Student: The target is an RNA polymerase sigma factor 70 region 4 type 2 domain-containing protein from Mycobacteriaceae.

Target sequence: MVPSGGADQVKGALTQLSGRYRAMIYRSYYLGWTTAQIAADLGIDDDTVKGELHDALCALRAGLRSGAAQA

Starting minibinder: SKILKKLKEIEERLEALLKILKAKSPEEKKKIKKEIDERLSDILEILPKVIVEIPFMDSDEPDSEEIAKTLLVVLDKYIETKEQLN

Modelled complex:
Amino acid sequence: MVPSGGADQVKGALTQLSGRYRAMIYRSYYLGWTTAQIAADLGIDDDTVKGELHDALCALRAGLRSGAAQA
Amino acid sequence: SKILKKLKEIEERLEALLKILKAKSPEEKKKIKKEIDERLSDILEILPKVIVEIPFMDSDEPDSEEIAKTLLVVLDKYIETKEQLN
């Protein structure tokens, strides 16, 4: 397997996230939403959104460490 | 690049928080926990926005490898800071 550039590694790690974690990260970017706005849209409290973002970041780190074997 | 600069700024903010926490007794950590949690919440508002920009970078961007490396360092420091707070 040929190693990709760093941006491809990050893209691969994002693709490997669960749908919910990936959506949480992308809502922040595409909609320009704060965590409070995300919370209101999902019908959950702000602390829950922050916890899920935390979990998504942990999963992303794990994906980056396991590498871009999926590329 | 703008993405690398933003990641380095976040890394510096996290390192400053870790330095503060490592210098504090458990009782002092309790006193500042709310402030540190607010600084981490600030980072949660910005870091995902920087992360999603990375896949749109040109793959031949000279910073590409450094960005992936720096993102790992940022994530490591973020997780360590949360662990220091309990």

Tutor: All structures and binding outcomes here are computer predictions, not measurements.

Student: The first step swaps A68K/K82Y into the binder. In helix 3, A68 rests against target G6, and K82 against target H54. What happens?

Tutor: Predicted binding is unchanged, so the starting design remains our reference for comparison. K68 adds contact with target V10 and a hydrogen bond to Q9, while Y82 stays on H54. Some packing disappears elsewhere, perhaps offsetting those gains.

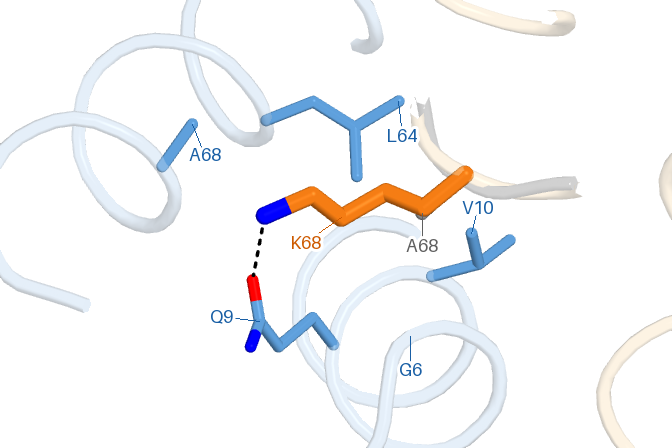
Binder swap A68K near target G6, Q9 and V10, with the old side chain gray, the new one orange and target residues blue. In every panel, a dashed line is a polar contact in that particular model; the text goes by what most predictions agree on, which may be fewer bonds.

Student: Next is P48G/V52I/L72F. In helix 2, P48 touches target I25, and V52 touches I25, Y26 and Y29. L72, in helix 3, meets target R65.

Tutor: The modelled interface deteriorates, and the swaps are dropped. F72 spreads across target R61, L64 and R65, but I52 shifts to Y26 and Y30, and G48 only grazes Y29. Leaving the hydrophobic target I25 uncovered may be the cost.

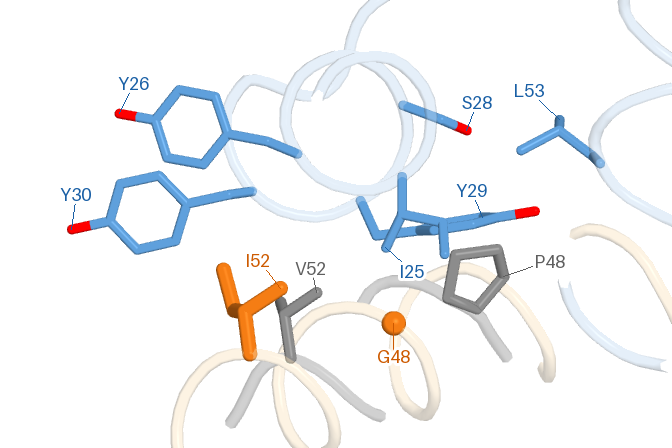
Binder swaps V52I and P48G near target I25, Y26, Y29 and Y30.

Student: What about K49P/S64T/L75Q? K49 lies against target S28 and Y29, S64 hydrogen-bonds to the backbone of target G6 and A7, and L75 sits on target L57, L60 and R61.

Tutor: This underperforms the reference in silico. P49 keeps its neighbors, though proline can strain a helix, and T64 loses the backbone bonds. Q75 bonds to the backbone of target L57 but leaves L60. A polar amide probably suits that greasy patch poorly.

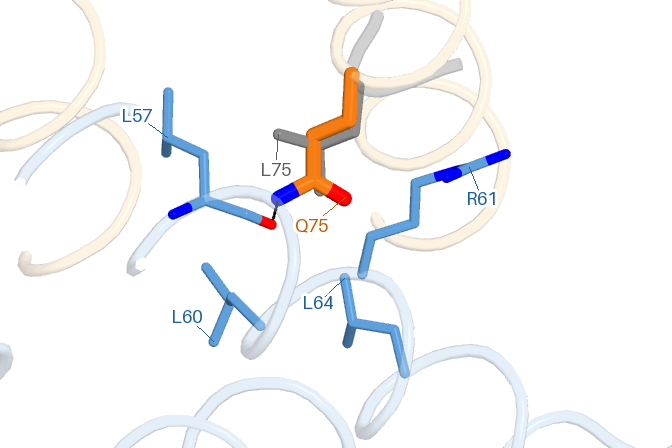
Binder swap L75Q beside target L57, L60, R61 and L64.

Student: Then I54Y/A68L/I79Y. I54 contacts target A7 and V10, A68 contacts target G6, and I79 contacts target C58 and R61.

Tutor: Predicted binding is greatly reduced, with no reliable placement of the binder from which to read contacts. Every swap adds bulk, so crowding is plausible, but none can be singled out.

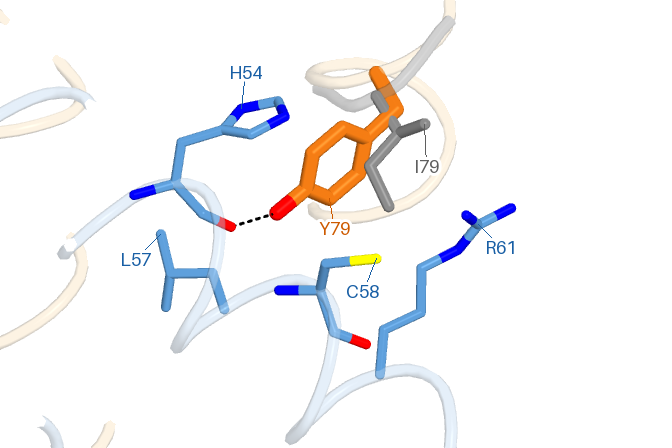
Binder swap I79Y, shown with target H54, L57, C58 and R61.

Student: And K49F/E53T/L71N? K49 and E53 both lean on target Y29, with K49 also on S28. L71 nestles against target V10 and L64.

Tutor: The design underperforms badly in silico, and how it would dock is uncertain. Putting polar asparagine between hydrophobic residues could be costly, although the helix 2 swaps may also matter. The starting design is still the reference.

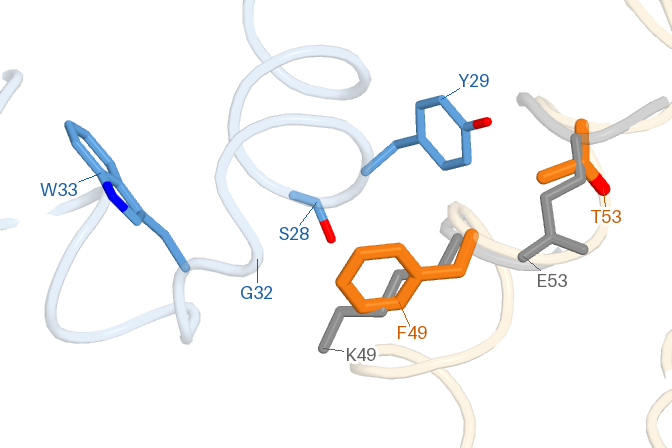
Binder swaps K49F and E53T, shown with target S28, Y29, G32 and W33.

Student: Now P48I/P55G/K82Y. P48 touches target I25, P55 touches target K11 and L14 from the end of helix 2, and K82 touches target H54.

Tutor: The modelled interface improves, and this becomes the reference. I48 covers target I25, S28 and L53, Y82 spans target K50 and H54, and G55 makes only faint contact. Fuller hydrophobic packing by isoleucine is a likely contributor. K82Y also appeared in the neutral first step, but none of these swaps is tested alone.

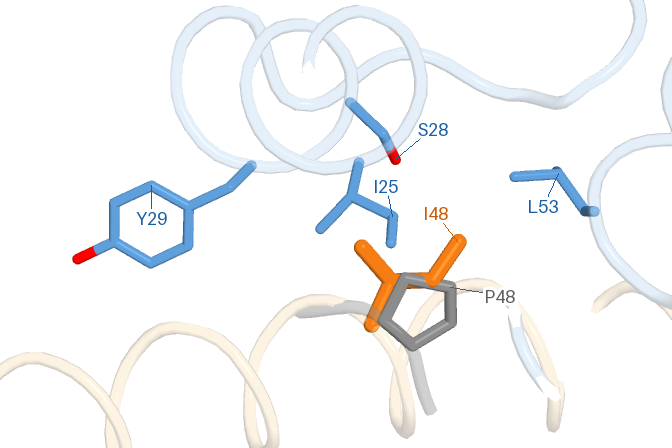
Binder swap P48I near target I25, S28, Y29 and L53.

Student: What does D42S/E53D do, both in helix 2? D42 has no lasting contact with the target, and E53 now only brushes target Y29.

Tutor: It is expected to enhance affinity, so both swaps carry forward. D53 hydrogen-bonds to target Y29, suggesting that the shorter acid is better placed to meet the tyrosine. S42 also stays clear of the target, so contacts cannot reveal any part it plays.

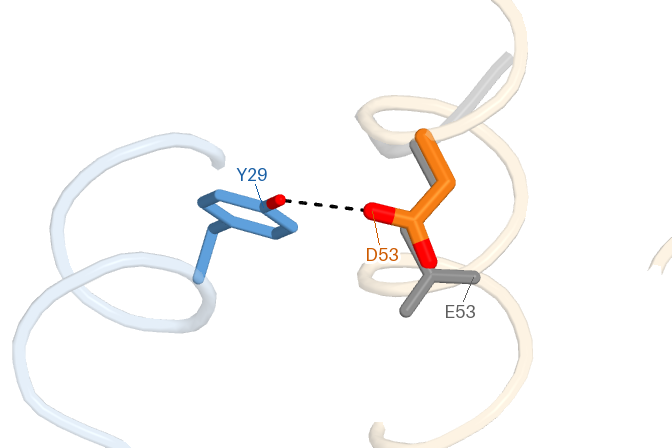
Binder swap E53D beside target Y29.

Student: Next comes D37Y/S59D/L75A. D37 forms a salt bridge with target K50, close to the like-charged target D47. S59, in a loop, skims target G5 and D8, while L75 covers target L57, L60 and R61.

Tutor: Predicted binding is reduced, and the reference stands. Y37 touches K50 without the salt bridge, D59 puts negative charge next to D8, and A75 reaches only L57. Charge repulsion and thinner hydrophobic packing are both reasonable suspects.

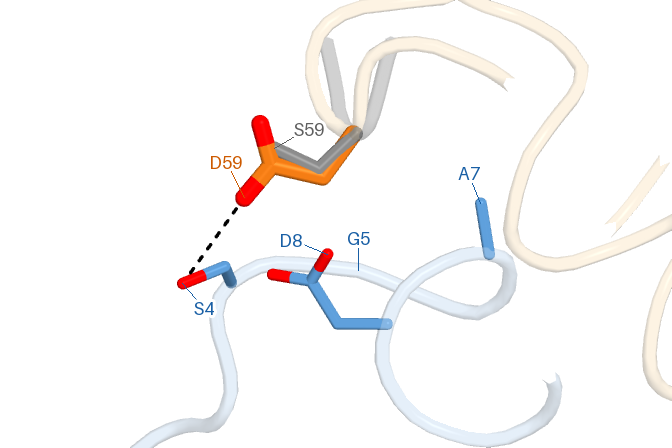
Binder swap S59D near target S4, G5, A7 and D8.

Student: How about L75K/I79V/Y82S, all along helix 3? L75 covers that same patch, I79 meets target H54, C58 and R61, and Y82 meets target K50 and H54.

Tutor: This is expected to reduce affinity sharply, and no trustworthy arrangement of the complex emerges. Lysine would bring positive charge to target leucines and R61, while valine and serine offer less surface. Together they may undermine this helix's fit.

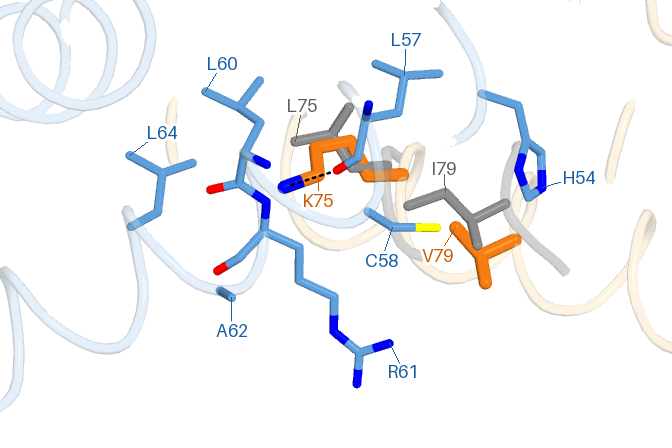
Binder swaps L75K and I79V, shown with target H54, L57, C58, L60 and R61.

Student: Then D53R/S64A/Y82F. D53 hydrogen-bonds to target Y29, S64 to the backbone of target G6 and A7, and Y82 lies against target K50 and H54.

Tutor: The modelled interface deteriorates severely. F82 keeps the same partners, but R53 touches Y29 without bonding, and A64 has no hydroxyl to offer the backbone. The missing hydrogen bonds seem the likelier explanation, though their separate costs are unknown.

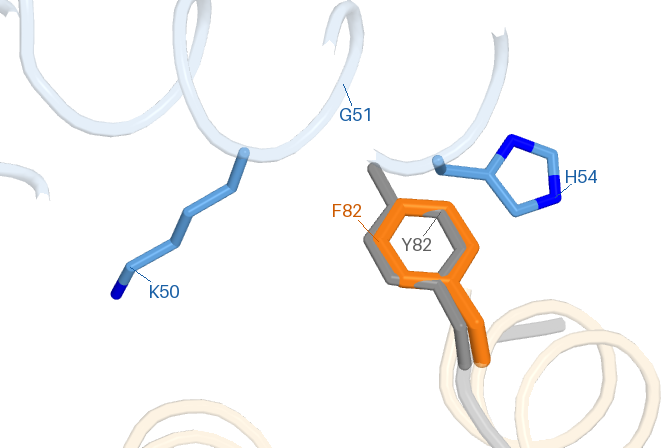
Binder swap Y82F near target K50, G51 and H54.

Student: What about S64N/A68R/L72Q? S64 makes those backbone bonds, A68 rests on target G6, and L72 now touches target R61 and L64.

Tutor: The design performs about like the reference in silico and is not adopted. N64 preserves the bonds to G6 and A7, which threonine and alanine both lost, so a suitably placed polar group may be what matters. R68 extends to target Q9, and Q72 retains contact with target L64.

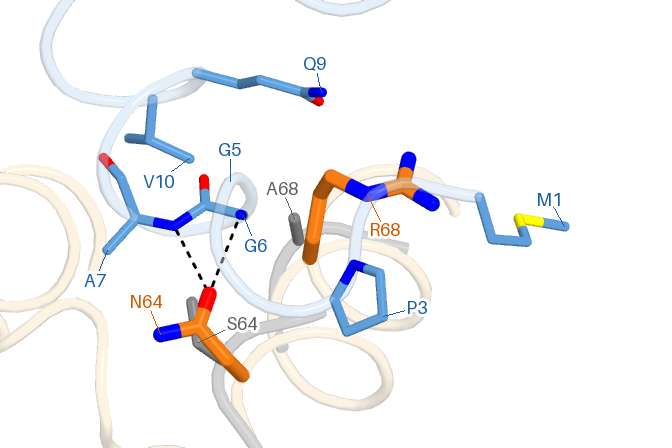
Binder swaps S64N and A68R near target G6, A7, Q9 and V10.

Student: L44I/I48L only rearranges side-chain branching in helix 2. L44 contacts target L53, and I48 contacts target I25, S28 and L53. What is predicted?

Tutor: Predicted binding is reduced. L48 keeps the same neighbors, I44 moves to target L57, and binder D37 loses hold of target K50. Shape may matter even among equally greasy residues, but the contacts offer no clear explanation.

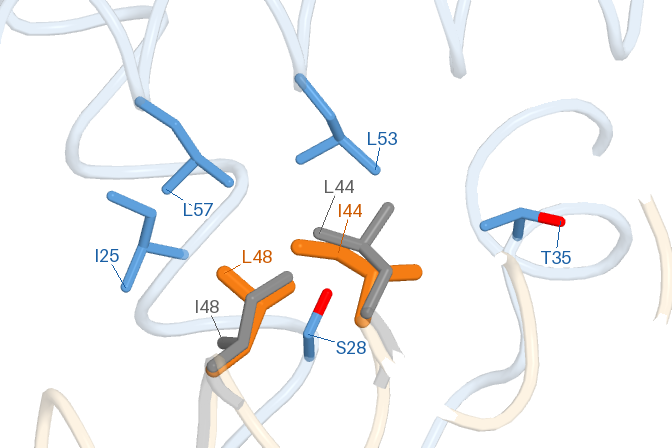
Binder swaps I48L and L44I near target I25, S28, L53 and L57.

Student: Now I54Y/L75M/Y82N. I54 sits on target A7 and V10, L75 on target L57, L60 and R61, and Y82 on target K50 and H54.

Tutor: It underperforms in silico, despite new contacts. Y54 adds target G6 and a bond to the backbone of A7, and M75 adds target L64. N82 keeps only H54, so losing the aromatic ring may hurt. Alternatively, the bulkier tyrosine or more flexible methionine may fit less well.

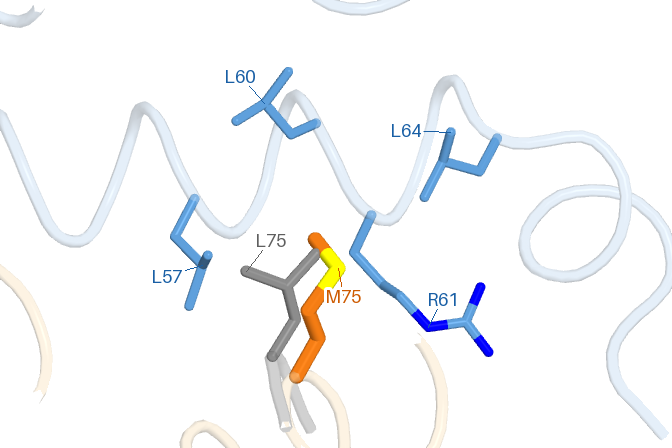
Binder swap L75M beside target L57, L60, R61 and L64.

Student: And I54V/E65Y/L71I? I54 touches target A7 and V10, E65 skirts target S4, G5 and G6, and L71 touches target V10 and L64.

Tutor: Predicted binding holds steady, so the reference stays. V54 retains both partners, Y65 remains peripheral, and I71 makes lighter contact. Modest changes that keep 54 and 71 hydrophobic appear tolerable.

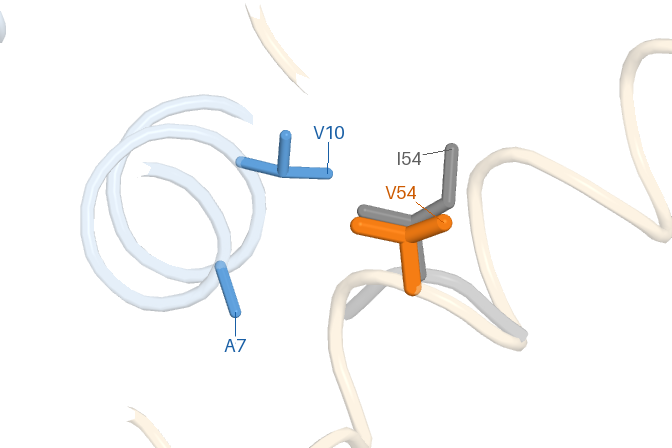
Binder swap I54V beside target A7 and V10.

Student: Next is D37N/L47S. D37 pairs with target K50 while sitting near target D47, and binder L47 now hardly reaches target L57.

Tutor: Affinity is expected to stay about the same, and neither swap is kept. N37 gives up the salt bridge, and S47 has no persistent contact. Relief from repulsion by target D47 may compensate. This also makes the lost salt bridge a weak explanation for earlier setbacks.

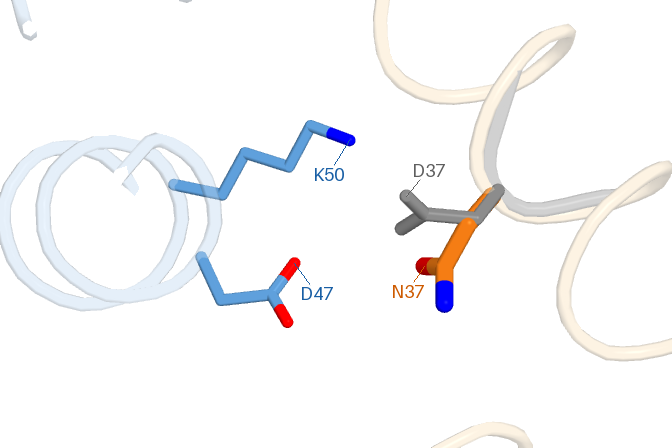
Binder swap D37N near target D47 and K50.

Student: What happens with E45V/K49R? E45 touches target T34 and hydrogen-bonds to the backbone of T35. K49 leans on target Y29.

Tutor: The modelled interface neither improves nor deteriorates, leaving the reference in place. V45 keeps T34 without the bond to T35, which therefore seems dispensable. R49 lies against Y29 much as lysine does, as suits another long, basic side chain.

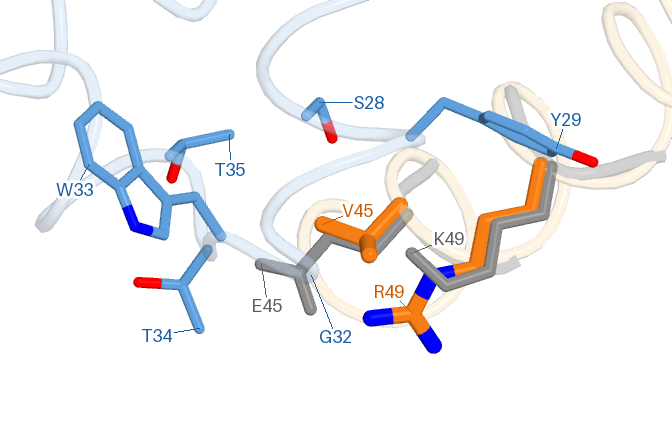
Binder swaps E45V and K49R near target Y29, T34 and T35.

Student: Then S41T/E45R/F56K, along helix 2. S41 hydrogen-bonds to target K50, E45 engages target T34 and T35, and F56 lies against target Y29 and Y30.

Tutor: This outperforms the reference in silico and replaces it. T41 trades its hydrogen bond for packing against K50. R45 keeps T34 and bonds to the backbone of target G32, while K56 bonds to Y30. Long hydrogen-bond donors may suit this polar edge, though the credit cannot be divided.

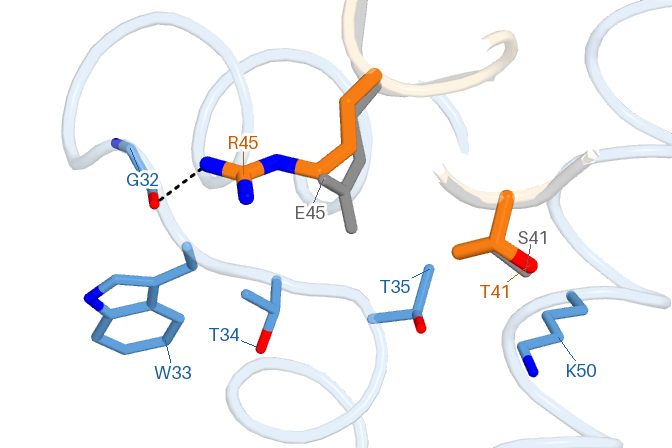
Binder swaps E45R and S41T near target G32, T34, T35 and K50.

Student: Which design comes out best overall?

Tutor: That last one, carrying S41T/D42S/E45R/P48I/E53D/P55G/F56K/K82Y. Its predicted binding is far better than the starting design's, and its interface is modelled with confidence.

Final sequence: SKILKKLKEIEERLEALLKILKAKSPEEKKKIKKEIDERLTSILRILIKVIVDIGKMDSDEPDSEEIAKTLLVVLDKYIETYEQLN

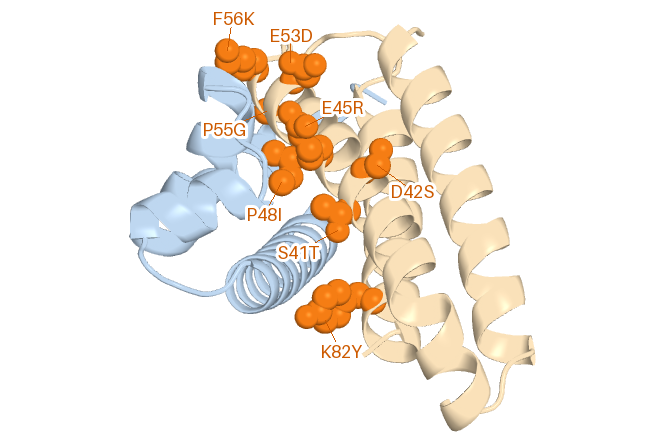
The final complex, with the target pale blue, the binder pale orange and side chains that differ from the start as orange spheres.

Student: So what does this target want from a binder?

Tutor: The predictions favor a hydrophobic center supplied by helices 2 and 3. Binder L44 and I48 cover target L53, with I48 also on I25. Binder I51 meets target L14 and L60, and V52 meets Y26 and Y29. Isoleucine or valine at 54 and leucine or isoleucine at 71 flank target V10. Binder L75 and I79 cover the target surface around L57 and R61, with aromatic Y82 against K50 and H54.

Around that center, they favor well-placed polar groups: serine or asparagine at 64 for the target's G6 and A7 backbone, D53 for target Y29, R45 for the G32 backbone and K56 for Y30. Binder D76 pairs with target R61 and R65, though it is never varied.

The predictions argue against replacing L75, putting tyrosine at 54 or glycine at 48, making 71 polar, shrinking 82, losing the bonds from 64, or placing an acid beside target D8. Since every step combines swaps, these are patterns across designs rather than isolated effects.